Substitutions in a minibinder against a UPF0033 domain protein

The starting design was a helical minibinder of 94 residues, set against a UPF0033 domain-containing protein from Alphaproteobacteria. All structures and binding effects described here were computed, and none was measured in a laboratory.

Target sequence: MRDDVEDDADSWRADRTLDARGLACPLPVLKARKWLVTMSAGETLLVEATDPMAAIDIPHLCQQDCHRLVRQERSADPGRPLLRFLIERGATAQPV

Starting design: SKTLYELMKEYGLSPGMVYLAIRIMAKKNPKLAKEALKVFKDKVKELGIDEAIKEFKEKFGDKVDGLVTEEDFENLPDDDEELYKELIEFLKNQ

The predicted pose of the binder on its target:
């Protein structure tokens, strides 16, 4: 089994990638928030997750912390559901 | 390691943390979990998701806080498929 060759890899290019596949709710959103806090404004983060709750948690995080959710996709493959989120770090606050 | 309450305080409120809390309640006190789910859903409709999460923490946080630490995330109970589907579908429609 392989990735869909029709995916545009450049459209998912990000400055950092968080592999949250296999992690159960709420770990994907907790790790994403922690990474985003350390990133600079305008940097991009790709989050990959398999827990369906991520489709609720990640958009909520972006709204709550004022990041831009640039792109979101759910794989149509029923044997390997994959959620991808491309997030642009908001323009505020230095990393702690 | 950190408890669920400490994680909520450090990283803010999330819908996934509410689901986790209710899932853990359901294993130990199914009646409380059912009540907590109803209260949460009613508050989401009334005041929106952020206020509902805050109220959930205030009402039920103590009842869950001592039950889960960061280490327990690796050994969480099996998903309650009915609870999970119900909550996800509800939240998607808000």

The binder covered two neighboring patches. Its Tyr11, Met17, Leu20 and Phe73 lay against the target stretch from Pro26 to Lys34, while its sixth helix crossed target Pro52, Met53 and Ile56. The binder's second helix spanned both patches, with Pro15 against target Ile56 and His60. Hydrogen bonds joined the backbone at binder Gly16 to target Asp57, and binder Asp50 to target His60. Each candidate was made from, and compared with, the working design, meaning the best one so far.

The first candidate combined Leu76→Pro and Tyr84→Gln. Leu76, in a binder loop, had grazed target Ala24 and Cys25. Tyr84 had packed against target Pro52 and Met53 and made hydrogen bonds to Asp51 and the Met53 backbone. The pair was predicted to enhance affinity greatly, and this became the working design. Pro76 had no steady target contact, Gln84 kept the packing without the hydrogen bonds, and binder Asp79 now lay near the like-charged target Asp51. These contacts did not explain the gain. Proline may have stiffened the loop, but neither substitution could be credited alone.

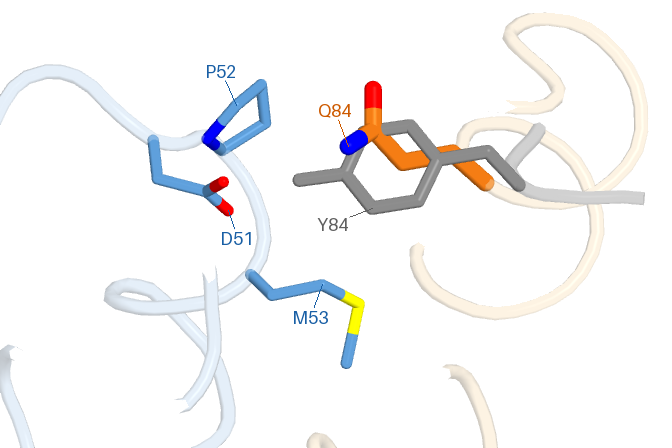
Tyr84→Gln beside target Asp51, Pro52 and Met53, with the old side chain gray, the new one orange and target residues blue. These views use one predicted model apiece and draw its polar contacts as dashes; the description keeps to bonds found in a majority of the models.

Leu87→Phe altered a position in the sixth helix that had no steady contact with the target. Here the substitution raised predicted binding, and it was carried forward. Phe87 packed against target Met53, although binder Ile49 lost contact with target His60. The larger ring probably reached a surface that leucine could not, and methionine packs well against aromatic rings.

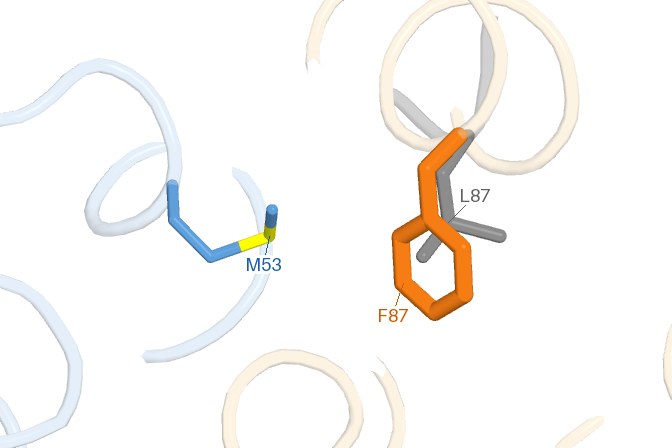
Leu87→Phe beside target Met53.

The next candidate paired Tyr11→Leu with Ile53→Lys. In the working design, Tyr11 of the first helix rested on target Arg33, and Ile53 of the fourth brushed target His60. According to the model, the pair probably lowered affinity. Leu11 still met Arg33, while Lys53 packed against His60 and made hydrogen bonds to it and to target Gln64. Such bonds may only have replaced bonds to water, though either substitution could have caused the decline.

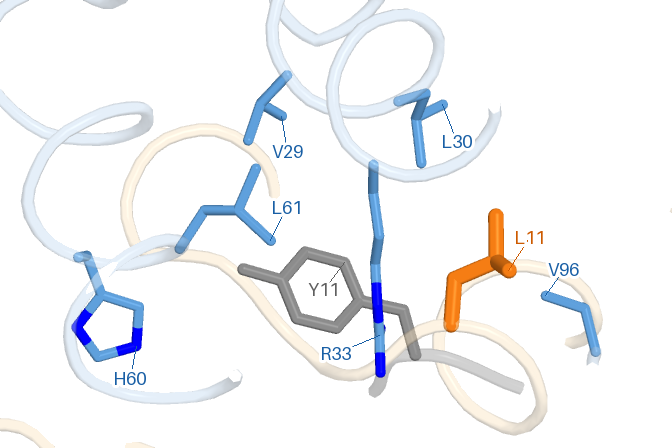
Tyr11→Leu, with target Val29, Leu30, Arg33 and His60 among the residues drawn.

Thr3→Ser and Met8→Ile changed the binder's amino-terminal end, where Thr3 had no steady target contact and Met8 packed against target Leu30. This candidate was expected to fall behind the working design. Neither new residue held a target contact, and binder Leu20 lost target Pro26, although Ile49 regained His60. The shorter, branched isoleucine plausibly lacked methionine's reach, but its effect was not separated from that of serine.

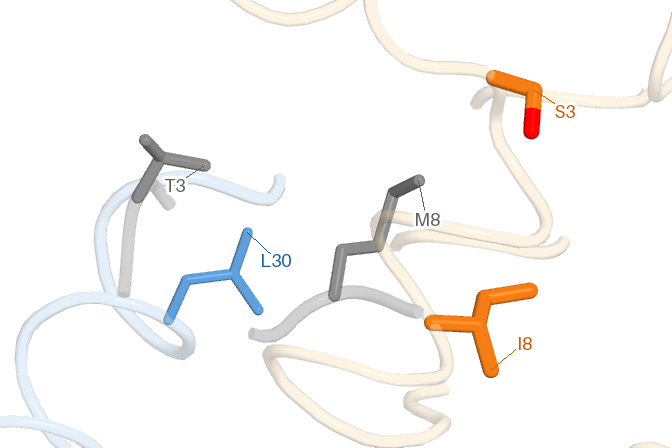
Met8→Ile and Thr3→Ser, shown with target Leu30.

Pro15→Tyr was combined with Ile53→Leu. Pro15 had sat against target Ile56 and His60, and binder Ile53 had only skimmed His60. The substitutions reduced predicted affinity sharply. Tyr15 kept both contacts and added packing and a backbone hydrogen bond with target Asp57, while Leu53 grazed His60 and Gln64. Binder Tyr11 moved from target Arg33 to Leu30. Proline suits the start of a helix, and losing it may have cost more than the new contacts returned.

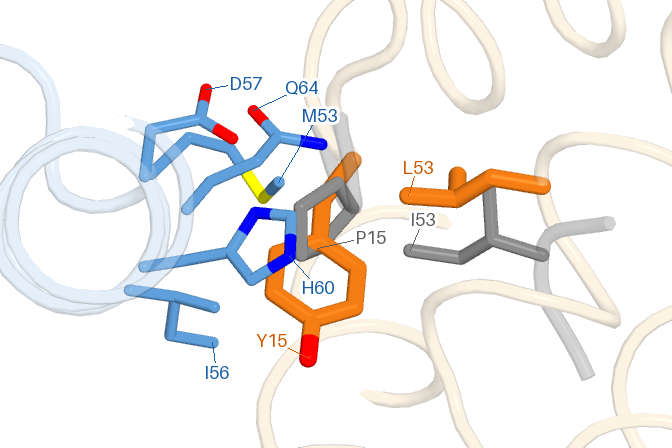
Pro15→Tyr and Ile53→Leu near target Met53, Ile56, Asp57, His60 and Gln64.

Another candidate joined Tyr11→Leu to Tyr19→Phe, replacing the tyrosines that lay on target Arg33 and Met53, respectively. Here modelled binding fell. Leu11 packed against target Leu30 and made a backbone hydrogen bond with Arg33, and Phe19 stayed on Met53. Both candidates with Leu11 had now lost ground, which hinted at a preference for tyrosine, although each carried a second substitution.

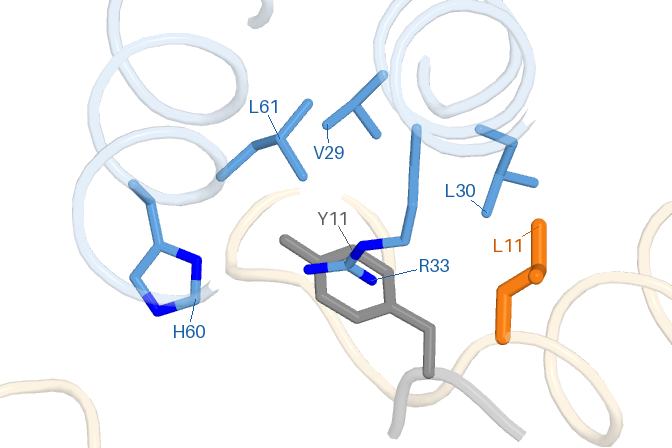
Tyr11→Leu near target Val29, Leu30, Arg33, His60 and Leu61.

Lys59→Glu reversed a charge in the fourth helix, at a position without steady target contact. The model indicated that it probably lowered affinity. Glu59 made no contact either, but binder Tyr11 lost its packing on target Arg33. Any effect was presumably indirect, perhaps through the binder's own charge balance.

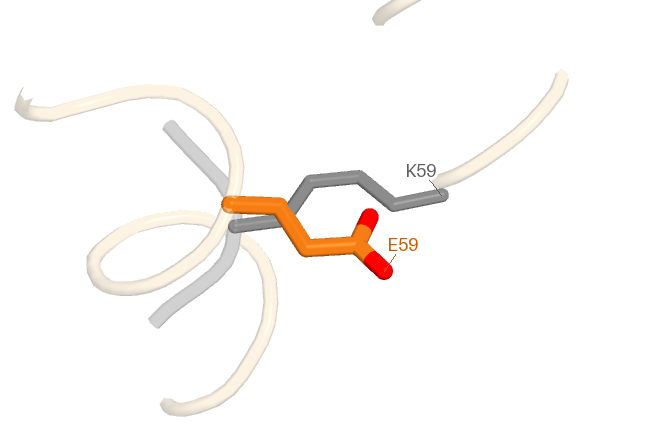
Lys59→Glu, with no target residue close enough to be drawn.

Leu91→Tyr enlarged a residue of the sixth helix that packed against target Ile56. The candidate was predicted to come out far behind the working design. Tyr91 still touched Ile56, but its neighbor Lys92 no longer did. The rigid ring may have fitted poorly where leucine had let both residues approach.

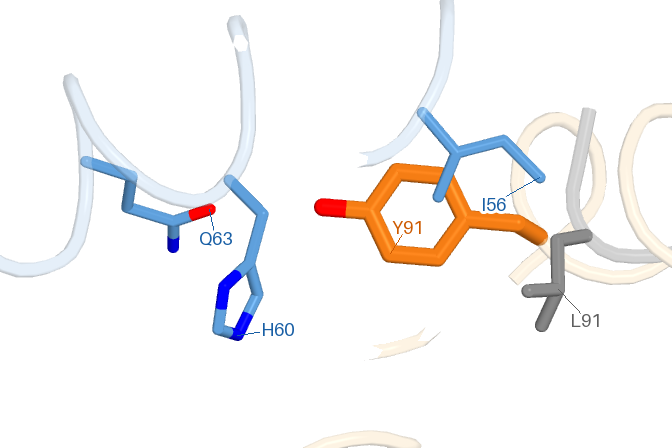
Leu91→Tyr near target Ile56, His60 and Gln63.

Pro15→Val and Gly16→Asp replaced adjacent residues, the first lying on target Ile56 and His60 and the second bonded through its backbone to target Asp57. The pair greatly reduced predicted affinity. The binder could not be placed on the target with confidence, so no new contacts could be assigned. An aspartate beside Asp57 might have brought crowding and repulsion, and proline was again absent.

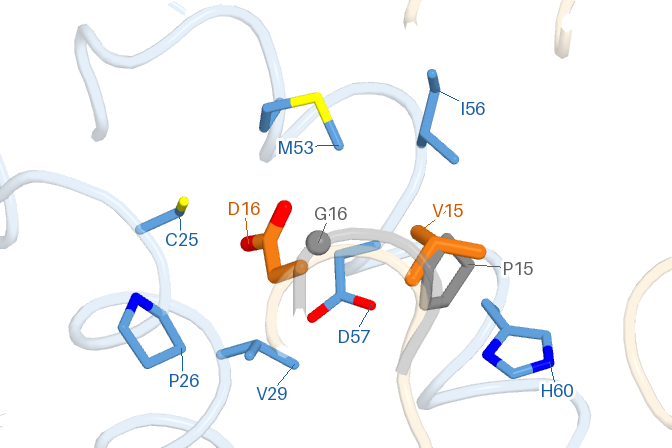
Gly16→Asp and Pro15→Val, with target Met53, Ile56, Asp57 and His60 among the residues drawn.

Ala21→Ile added bulk in the second helix, where alanine had no steady target contact. Here computed binding stayed about the same, and the working design was retained. Isoleucine did not engage the target either, which probably explained the tolerance.

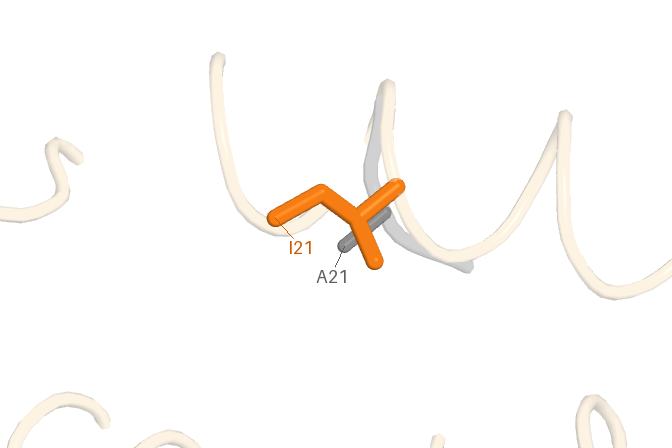
Ala21→Ile, with no target residue near enough to be drawn.

Tyr19→Arg came with Asp50→Phe. Tyr19 had packed against target Met53, and Asp50 had hydrogen-bonded to target His60. By the model's estimate, the pair probably weakened binding. Arg19 merely grazed target Cys25, while Phe50 lay against target His60, Gln63 and Gln64. Among other shifts, binder Arg23 bonded to the Cys25 backbone and Tyr11 traded Arg33 for Leu30. The new contacts apparently did not repay the loss of the original ones.

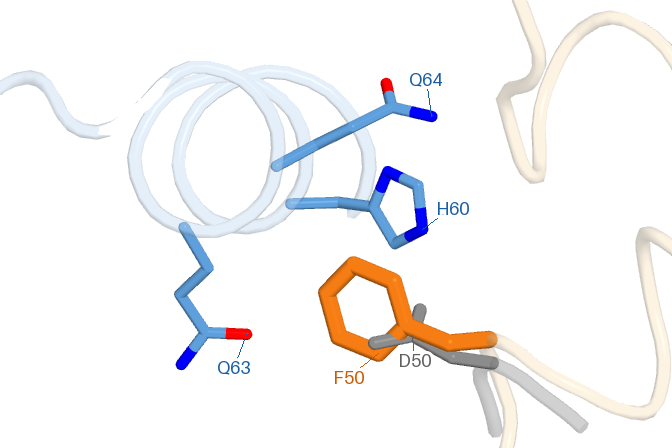
Asp50→Phe beside target His60, Gln63 and Gln64.

Tyr19→Phe on its own removed just the hydroxyl from the ring lying on target Met53. The candidate was expected to trail the working design. Phe19 kept that packing, and binder Asp79 no longer lay near target Asp51, so the contacts offered no explanation. The result suggested that the hydroxyl mattered, and this substitution might also have accounted for the earlier decline alongside Leu11.

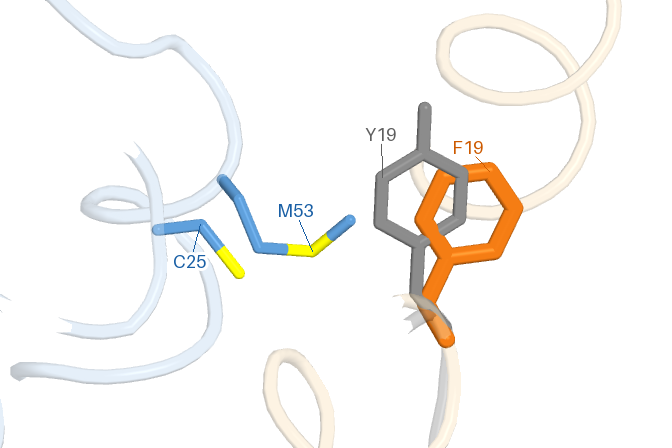
Tyr19→Phe beside target Cys25 and Met53.

Asp79→His replaced the loop residue whose negative charge lay close to target Asp51. The substitution reduced predicted affinity. His79 touched Asp51 only lightly, binder Tyr11 shifted from Arg33 to Leu30, and Ile49 regained His60. Relieving the apparent repulsion was not enough, possibly because aspartate helped shape the binder's loop.

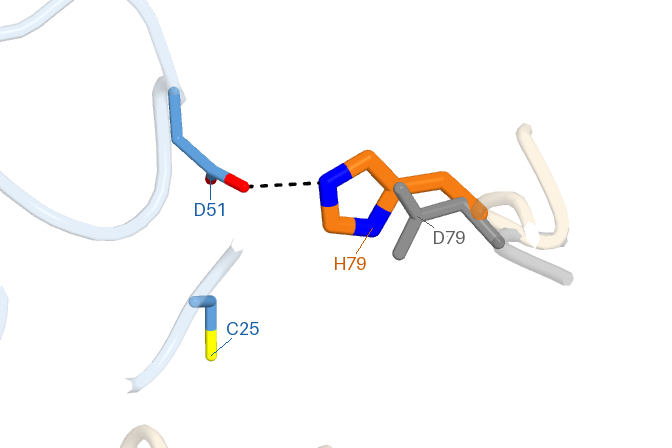
Asp79→His near target Cys25 and Asp51.

Phe73→Trp and Phe87→Tyr changed the rings that met the two patches. Phe73, in the fifth helix, had covered target Pro26, Leu27 and Leu30, and Phe87 had touched target Met53. Here predicted binding held roughly steady, and the pair was not carried forward. Trp73 had no steady target contact, but Tyr87 remained on Met53 and binder Met8 gained target Pro26. Gains and losses may have cancelled.

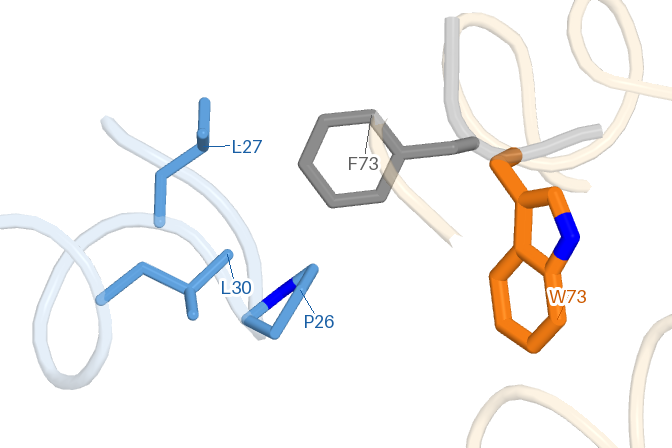
Phe73→Trp near target Pro26, Leu27 and Leu30.

Gly16→Met was paired with Phe73→Tyr, again altering the backbone partner of target Asp57 and the ring over target Pro26, Leu27 and Leu30. In the model, the pair probably lowered affinity by a wide margin. Met16 kept the hydrogen bond and packed against target Met53, Ile56 and Asp57, while Tyr73 retained only Pro26. Binder Phe87 lost Met53, and Gln84 moved from Pro52 to Met53. A side chain at position 16 may have crowded this patch, consistent with the aspartate result, though neither was tested alone.

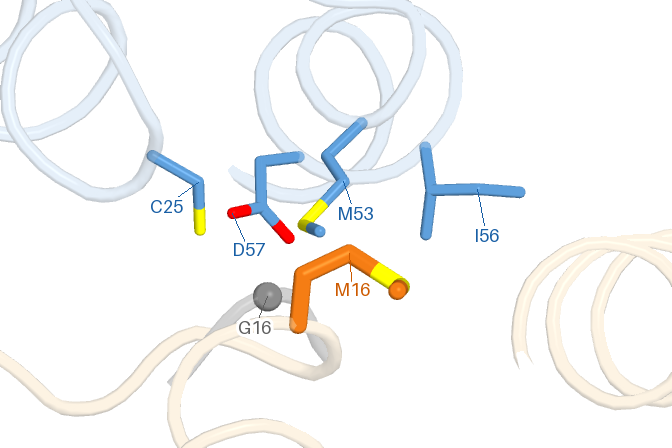
Gly16→Met near target Cys25, Met53, Ile56 and Asp57.

Asp50→Glu and Gln84→Val replaced the residues bonded to target His60 and packed against target Pro52, respectively. This candidate was predicted to finish well behind the working design. Glu50 packed against and hydrogen-bonded to both His60 and Gln64, and Val84 touched Pro52 and Met53. Binder Pro76 gained target Ala24, while Tyr11 lost Arg33. The added contacts left the loss unexplained, although valine's low helix propensity might have contributed.

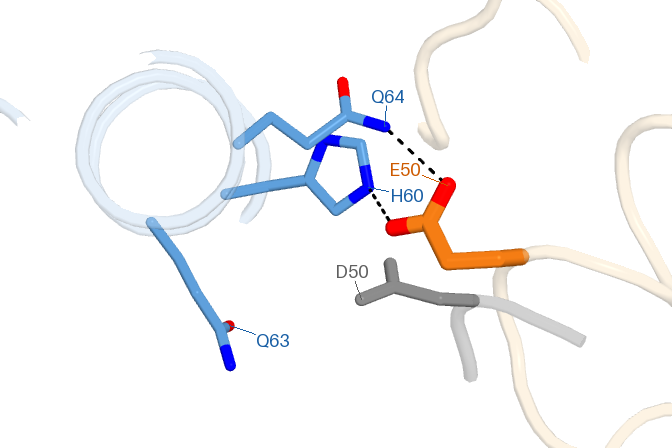
Asp50→Glu beside target His60, Gln63 and Gln64.

Ile88→Phe altered the residue of the sixth helix that nestled among target Pro52, Met53 and Ile56. The substitution strongly reduced predicted affinity. Phe88 kept Met53 and Ile56 but lost Pro52, and binder Lys92 lost Ile56. As at position 91, a ring seemed too bulky for the space.

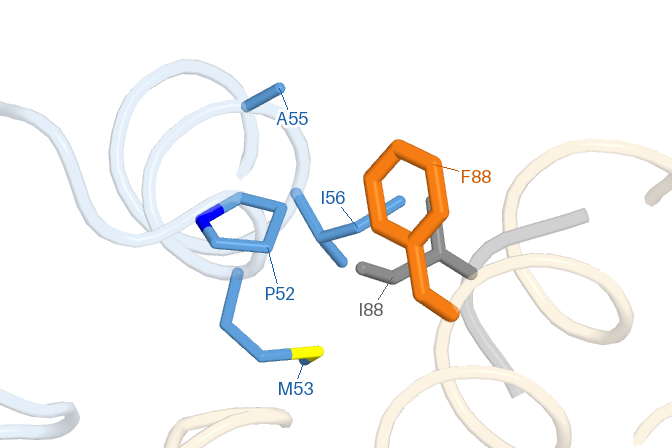
Ile88→Phe near target Pro52, Met53, Ala55 and Ile56.

The best design overall carried Leu76→Pro, Tyr84→Gln and Leu87→Phe. It was predicted to bind far better than the starting design, and its interface was modelled with confidence.

Final design: SKTLYELMKEYGLSPGMVYLAIRIMAKKNPKLAKEALKVFKDKVKELGIDEAIKEFKEKFGDKVDGLVTEEDFENPPDDDEELQKEFIEFLKNQ

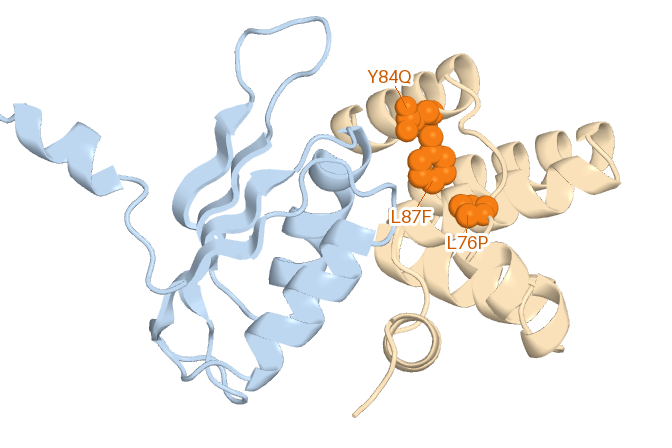
The final complex, with the target pale blue, the binder pale orange and the side chains that differ from the start as orange spheres.

The predictions favored close, mostly nonpolar packing on both target patches. Around target Pro52, Met53 and Ile56, they favored aliphatic side chains at binder positions 88 and 91, an aromatic ring at 87, tyrosine at 19, and Gln84 in combination with Pro76. Binder Met8, Met17, Leu20 and Phe73 covered the patch around target Pro26 and Leu30, with Tyr11 on Arg33 beside it. At target Asp57 and His60, the preferred arrangement kept the compact Pro15 and Gly16 and the short, hydrogen-bonding Asp50, although these were only ever replaced in paired substitutions. The predictions argued against rings at 88 or 91, added bulk at 15 or 16, and the replacements tried for Lys59 and Asp79. They also cautioned against choosing a substitution simply because it added contacts or removed an apparent charge repulsion.